Researcher: An aspartate on a strand of the target meets both a tyrosine and an arginine from our starting nanobody. The target is a type II toxin-antitoxin system PemK/MazF family toxin from Alphaproteobacteria.

Its sequence is: MTERPAPPLPEPGDLWDYPYLWAWQAERGEEEGRKNRPCAVALAVRKHQGQTEVILLPVTSQQPPAERSCVEVPEIERKRAGLDELIRLWVICDEFNADLPEQSYYFEPHGRLGAFSRSFTKILQSALAKAIRSRRAITINRR

The starting nanobody is: QVQLVESGGGLVQPGRSLRLSCAASGYKGFIYLMAWYRQAPGKQRELVASITYNGDAYYADSVKGRFTISRDNGKNTVYLQMNSLKPEDTAVYYCNVNRDNYWGQGTQVTVSS

Folding the sequences together gives this model.
């Protein structure tokens, strides 16, 4: 029998159940997400104080308007990640929540839902990076 | 719009079994997580068990080994098989979807001699 590892911190490619705060909600002064949704971890970066900062992209079943930066989740990735493979899904890549899971009130202890492949995670990272470089990405800090 | 209908509760003697079910309807979006919570009189609602779309289950320590959660994705229905019931399992049991703040009326489980 292999030893069971301790649950790790969120890693790039993970899907987590998370109370995502949309940019439009934050603009209105809301501080809490209205509901949980699957969120993809695009990046996990170690900070100087020993905390990990994660960048979370929301998954949606509502087709985004054409002007939004997003990536449709292929069927094989929906199956791999434990999402409903019969429903079209998109990852929004022109806004994100930034959080510190070691001290966050928003991460559920058992909130990991699954993971995308390494290659699809890189596609998400590239789309996010493009949105950031073009100054089209909106940051919503949850810390 | 969201309706959560719990059923299967009842009065049983310690050591007996019950099977709860809950059908979810009217939910906008997909249901990626289903769960059972319970609330005893004078206590806060607590998570009993949860299950992901792929069937990965979590159980509270107090019920681990005695309760089994399952789901039917085609019917948006979650089940809780409760074996070896104890008086401390007495509570109103509620189902939940996606950890959203929508709750049904619940189903009463009473375990008493």
């Amino acid at each position: 029998m292999t030893e069971r590892p301790a649950p790790p911190l969120p890693e790039p490619g993970d899907l987590w159940d998370y109370p995502y705060l949309w940019a439009w909600q934050a603009e209105r002064g809301e501080e809490e997400g209205r509901k949980n949704r699957p969120c993809a971890v695009a990046l996990a970066v170690r900070k100087h104080q020993g905390q990990t900062e994660v960048i979370l992209l929301p998954v949606t079943s509502q087709q985004p308007p054409a002007e939004r930066s997003c990536v449709e989740v292929p069927e094989i990735e929906r199956k791999r990640a434990g999402l409903d493979e019969l429903i079209r899904l998109w990852v929004i890549c022109d806004e994100f929540n930034a959080d510190l899971p070691e001290q966050s009130y928003y991460f559920e202890p058992h909130g990991r839902l699954g993971a995308f492949s390494r290659s699809f995670t890189k596609i998400l990272q590239s789309a996010l990076a493009k949105a950031i470089r073009s100054r089209r990405a909106i940051t919503i800090n949850r810390r | 719009q969201v309706q959560l209908v719990e059923s299967g509760g009842g009065l049983v003697q310690p050591g007996r079994s019950l099977r709860l079910s809950c059908a979810a309807s009217g939910y906008k979006g997909f249901i990626y997580l289903m769960a059972w919570y319970r609330q005893a009189p004078g206590k806060q609602r607590e998570l009993v068990a949860s299950i992901t779309y792929n069937g990965d289950a979590y159980y509270a320590d107090s019920v681990k080994g005695r309760f089994t959660i399952s789901r039917d994705n085609g019917k948006n229905t979650v089940y809780l098989q409760m074996n070896s019931l104890k008086p401390e399992d007495t509570a109103v049991y509620y189902c939940n979807v996606n950890r959203d703040n929508y709750w049904g009326q619940g189903t009463q489980v009473t375990v008493s001699s």

Numbering runs sequentially along each chain, without an antibody scheme. How should I read the comparisons?

Modeller: The structures and binding effects are all model predictions, so experiments might show something different. Each mutant is made from the best design so far, the reference, and compared with it.

Researcher: The binder's Thr52, in CDR2, rests against target Leu113. How would binding shift with T52V?

Modeller: It is predicted to weaken, so the starting design remains the reference. The mutant has no reliable pose. Valine is about the size of threonine, so the lost hydroxyl may matter, though the contacts don't show how.

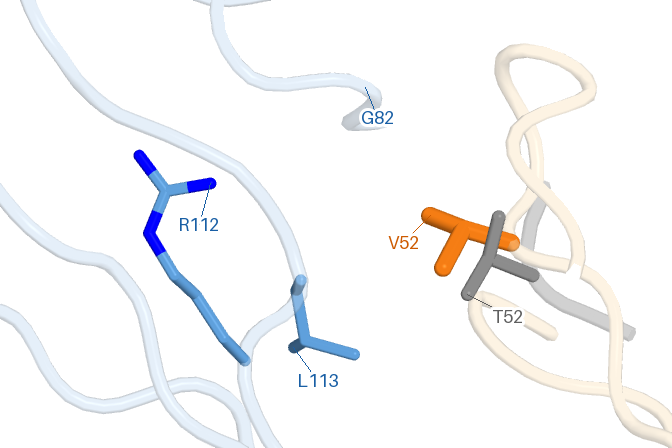
T52V, with the old side chain gray, the new one orange, and target Gly82, Arg112 and Leu113 blue. These views use one predicted model apiece and draw its polar contacts as dashes; the description keeps to bonds found in a majority of the models.

Researcher: In CDR3, Asp100 lies against target Lys35. Does D100L weaken or strengthen binding?

Modeller: It weakens predicted binding, and the binder's placement becomes uncertain. Leucine removes a negative charge beside a lysine, which may be part of the cost.

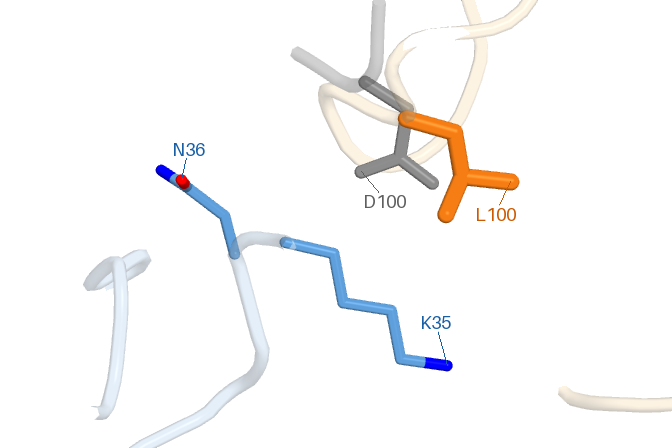
D100L beside target Lys35 and Asn36.

Researcher: Tyr32 in CDR1 packs against target Asp17, Arg37, Pro38 and Leu113, and hydrogen-bonds to Asp17 and the backbone of Asn36 and Arg37. Is Y32G likely to make the binder stickier?

Modeller: No, it is expected to be less sticky, and no dependable pose emerges. Glycine has neither ring nor hydroxyl, so it presumably gives up both packing and side-chain hydrogen bonding.

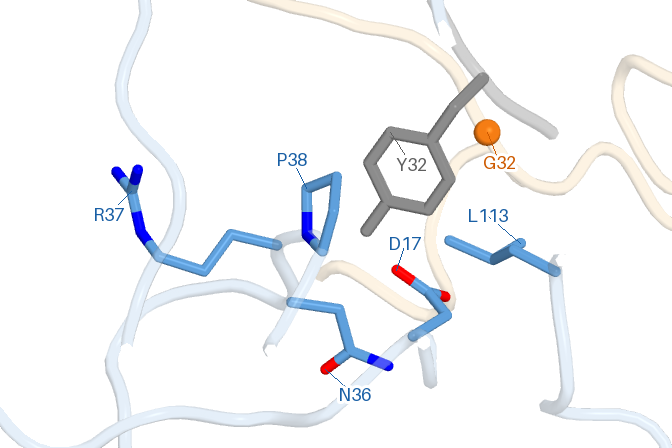
Y32G among target Asp17, Asn36, Arg37, Pro38 and Leu113.

Researcher: Gly29 in CDR1 only grazes target Ser61. Would the G29D mutant outcompete the reference?

Modeller: Yes, the prediction is that it would, and it becomes the reference. Asp29 forms a salt bridge with target Lys35, while binder Asp100 stops packing against that lysine. The gain probably comes from giving a positive loop residue a well-placed acidic partner.

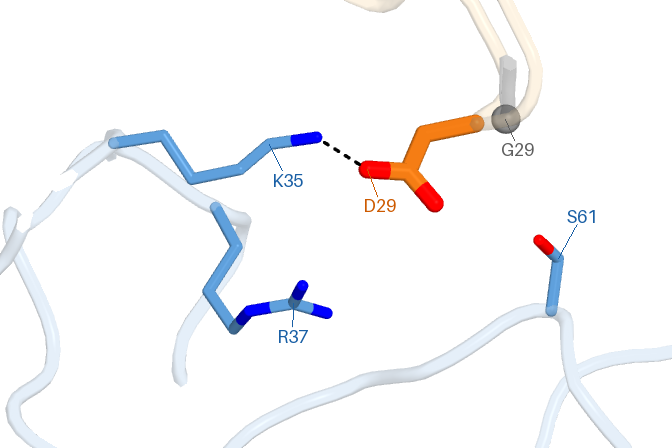
G29D near target Lys35, Arg37 and Ser61.

Researcher: What happens to affinity with Y32I, which replaces the ring lying against target Asp17, Arg37, Pro38 and Leu113?

Modeller: Predicted affinity falls sharply, with no trustworthy pose to inspect. Isoleucine is hydrophobic, but its short, branched side chain probably cannot reproduce tyrosine's reach or polar contacts.

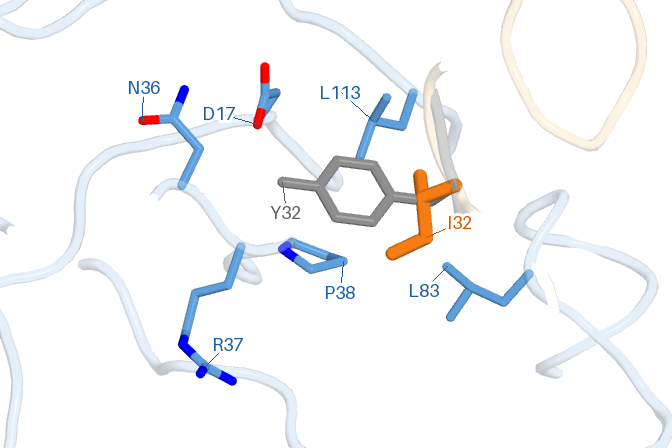
Y32I laid onto the earlier design's pose, with target Asp17, Arg37, Pro38 and Leu113.

Researcher: Tyr53 in CDR2 lies along the target loop at Gly82, Leu83 and Asp84, hydrogen-bonding to Asp84. Does Y53R raise, lower or preserve binding?

Modeller: It raises predicted binding, so Y53R joins G29D in the reference. Arg53 keeps that packing and makes salt bridges with target Asp84 and Glu85. Binder Phe30 also gains contact with Asp84, and binder Asn54 hydrogen-bonds to the backbone of target Arg80. A long, positive side chain seems to suit this acidic loop.

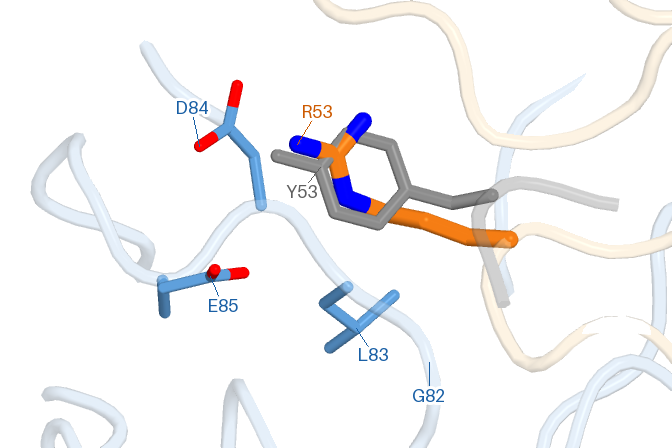
Y53R beside target Gly82, Leu83, Asp84 and Glu85.

Researcher: Binder Asp100 now just brushes target Lys35 and Asn36. How would binding shift with D100L in this background?

Modeller: It is predicted to weaken greatly. Leu100 hardly reaches Lys35, and binder Asp29 gains a hydrogen bond to target Ser61. These contacts don't explain so large a loss.

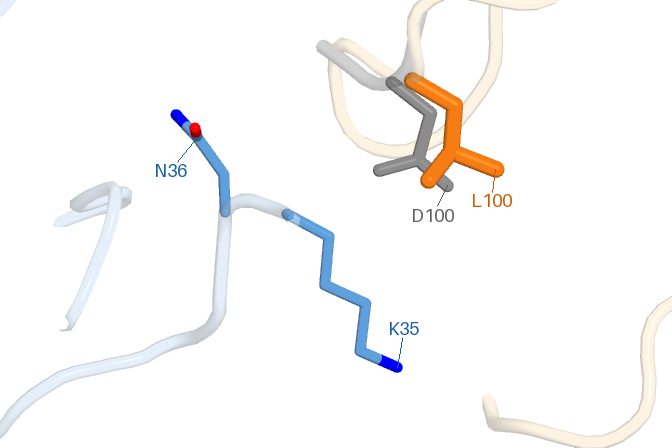
D100L with target Lys35 and Asn36.

Researcher: Binder Tyr32 still has its packing and hydrogen bonds around target Asp17 and Arg37. With Y53R present, does Y32I weaken or strengthen binding?

Modeller: It again weakens modelled binding severely, leaving the pose unresolved. The added salt bridges in CDR2 apparently cannot make up for the tyrosine.

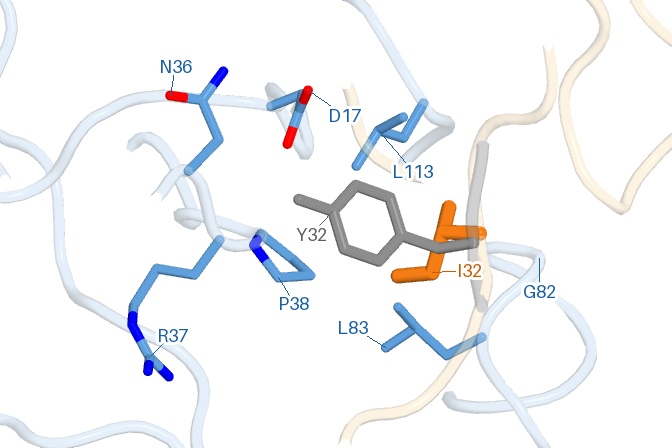
Y32I among target Asp17, Asn36, Arg37, Pro38 and Leu113.

Researcher: Binder Asp29 pairs with target Lys35. Is D29F likely to make the binder stickier?

Modeller: No, it is expected to be far less sticky, and the mutant cannot be placed with confidence. Phenylalanine cannot form the salt bridge, and its bulk may fit poorly where glycine and aspartate are accommodated.

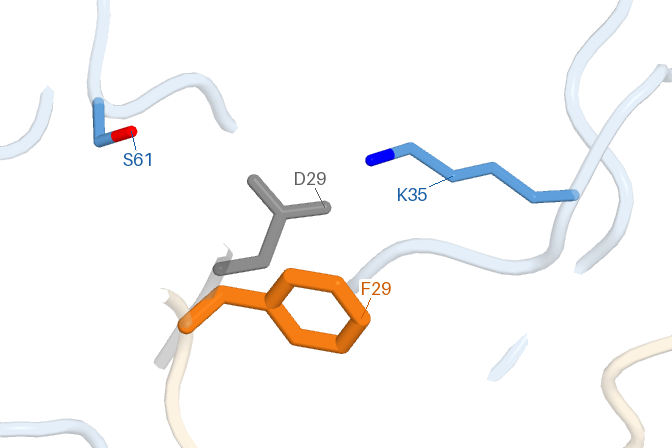
D29F near target Lys35 and Ser61.

Researcher: Y32M replaces the tyrosine that bonds to target Asp17 and the nearby backbone. Would this mutant outcompete the reference?

Modeller: No, it is predicted to lose. Met32 still packs against target Arg37, Pro38 and Leu113, but the Asp17 contact and the hydrogen bonds disappear. A flexible hydrophobic chain seems to do only part of tyrosine's job.

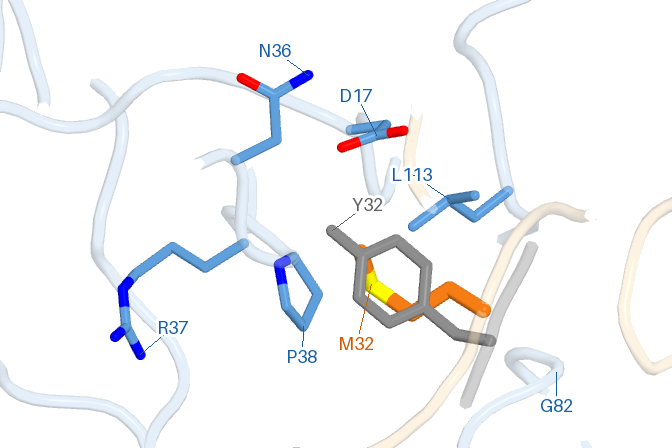
Y32M with target Asp17, Asn36, Arg37, Pro38 and Leu113.

Researcher: Phe30 in CDR1 sits in a mostly hydrophobic patch of target Pro38, Leu83, Asp84, Ile87 and Leu89. What happens to affinity with F30W?

Modeller: Computed affinity falls. Trp30 reaches target Val59, Thr60 and Ser61 but leaves Leu83. Binder Leu33 also loses contact with target Leu113, and binder Asn54 loses its bond to target Arg80. The larger ring may nudge its neighbours out of place, so touching more of the target need not help.

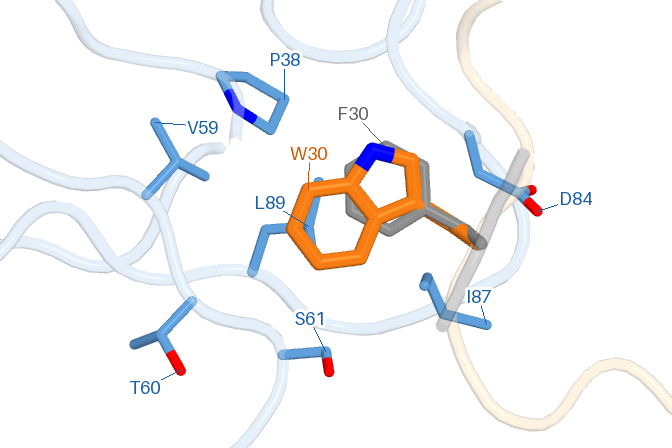
F30W among target Pro38, Val59, Thr60, Ser61, Asp84, Ile87 and Leu89.

Researcher: Arg99 in CDR3 forms a salt bridge with target Asp17 and leans on Glu108. Does R99T raise, lower or preserve binding?

Modeller: It raises predicted binding, and the substitution is carried into the reference. Thr99 hydrogen-bonds to Asp17 and packs against target Asn36. Binder Leu33 now touches Asp17 too, and framework Leu47 meets target His110. A compact polar residue may let the surfaces settle closer, outweighing the lost salt bridge.

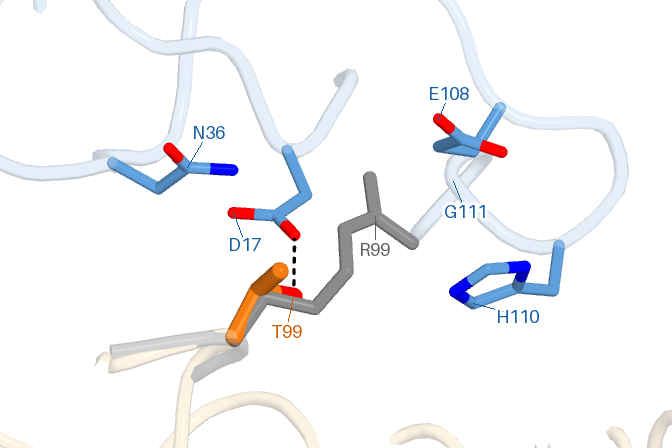
R99T near target Asp17, Asn36, Glu108, His110 and Gly111.

Researcher: With that threonine against target Asp17 and Asn36, how would binding shift if the binder took on T99K?

Modeller: It is expected to weaken considerably. Lys99 packs against target Asp17 and Glu108 and forms a salt bridge with the latter, but the hydrogen bond to Asp17 goes, and binder Leu47 parts from target His110. As with arginine, the length may cost more than the charge pairing returns.

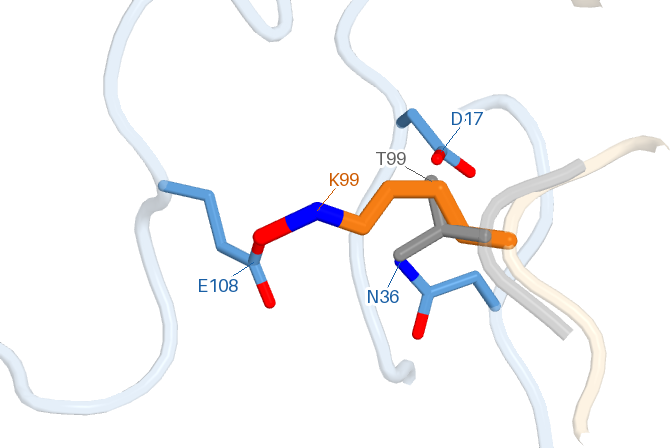
T99K beside target Asp17, Asn36 and Glu108.

Researcher: Binder Phe30 spans the patch from target Pro38 to Ile87 and Leu89. Does F30V weaken or strengthen binding?

Modeller: It weakens predicted binding by a wide margin. Val30 retains only target Asp84. Binder Tyr32 gains contact with target Leu83 but loses Asp17 and its bond to the Asn36 backbone. Underfilling the patch seems to disturb the neighbouring tyrosine as well.

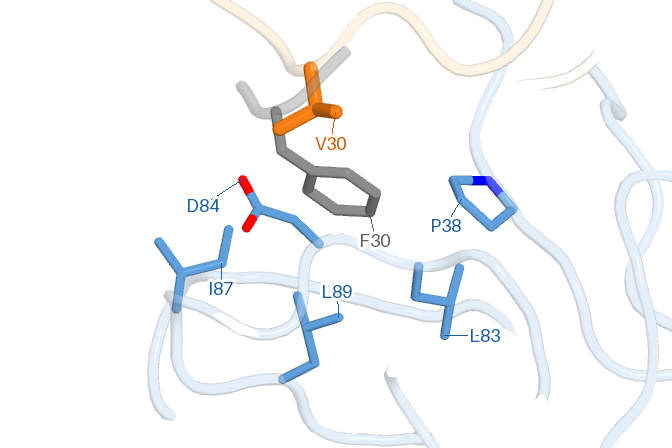
F30V among target Pro38, Leu83, Asp84, Ile87 and Leu89.

Researcher: Is F30L, replacing the same ring in that patch, likely to make the binder stickier?

Modeller: No, it is modelled as less sticky. Leu30 keeps target Leu83, Asp84 and Leu89 but misses Pro38 and Ile87, and binder Asn54 loses its bond to target Arg80. Leucine probably fills the space better than valine, yet less fully than phenylalanine.

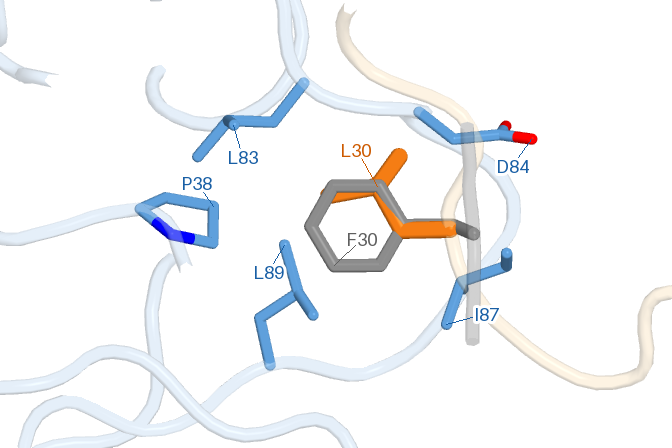
F30L with target Pro38, Leu83, Asp84, Ile87 and Leu89.

Researcher: Y32Q puts an amide where the tyrosine packs and hydrogen-bonds around target Asp17 and Arg37. Would that mutant outcompete the reference?

Modeller: No, it is predicted to lose heavily, and it finds no convincing pose. Hydrogen-bonding ability alone seems insufficient without the ring's shape and reach.

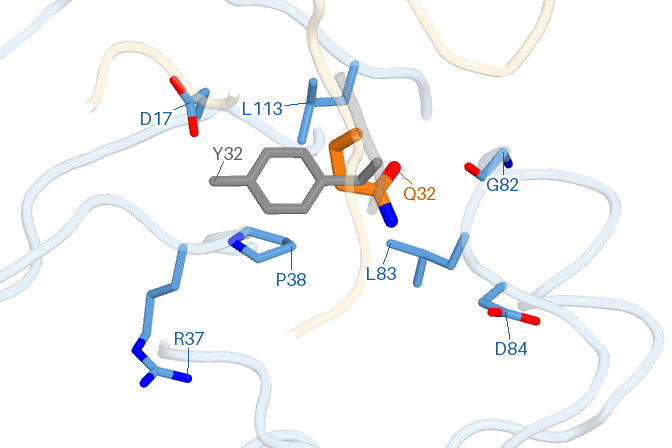
Y32Q near target Asp17, Arg37, Pro38 and Leu113.

Researcher: Tyr58 in CDR2 rests on target His110. What happens to affinity when Y58Q is introduced?

Modeller: Predicted affinity falls. Gln58 still touches His110 and adds hydrogen bonds to it and to the target backbone at His110 and Arg112. Elsewhere some contacts form, but binder Phe30 and Arg53 both lose target Leu83, and Arg53 also loses Gly82. The new bonds may not repay the loss of aromatic and loop packing.

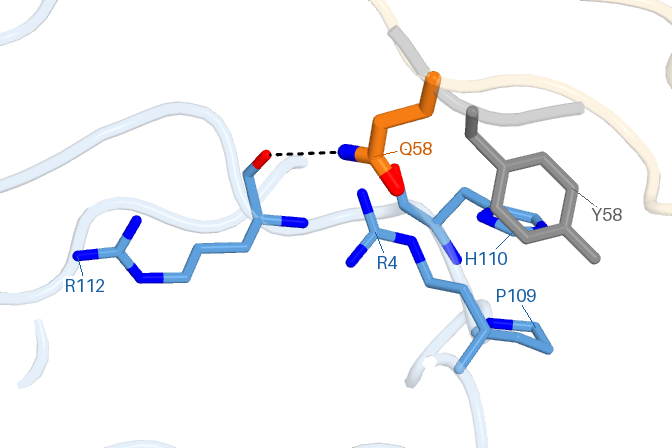
Y58Q beside target Arg4, Pro109, His110 and Arg112.

Researcher: Which design is best overall?

Modeller: G29D+Y53R+R99T, which is predicted to bind far better than the starting nanobody and has a confidently modelled interface.

Its sequence is: QVQLVESGGGLVQPGRSLRLSCAASGYKDFIYLMAWYRQAPGKQRELVASITRNGDAYYADSVKGRFTISRDNGKNTVYLQMNSLKPEDTAVYYCNVNTDNYWGQGTQVTVSS

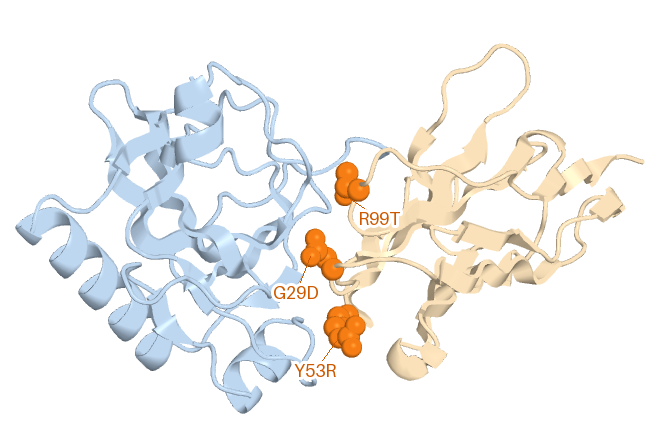
The whole final complex, with the target pale blue, the binder pale orange and the side chains of G29D+Y53R+R99T as orange spheres.

Researcher: What does this target want from a binder?

Modeller: The predictions favor two aromatic anchors in CDR1. Tyr32 combines packing with hydrogen bonds to target Asp17 and the backbone of Asn36 and Arg37. Phe30 fits the patch formed by target Pro38, Leu83, Ile87 and Leu89. Around them, the predictions favor complementary charges, with binder Asp29 facing target Lys35 and binder Arg53 facing target Asp84 and Glu85. At binder position 99, however, a small polar threonine is preferred beside target Asp17.

They also favor keeping the binder's Thr52, Tyr58 and Asp100, although each is compared with only one alternative. The things to avoid in the binder are non-aromatic replacements at 32, smaller or larger side chains at 30, a bulky hydrophobic residue at 29, and long positive side chains at 99, even when they offer a salt bridge.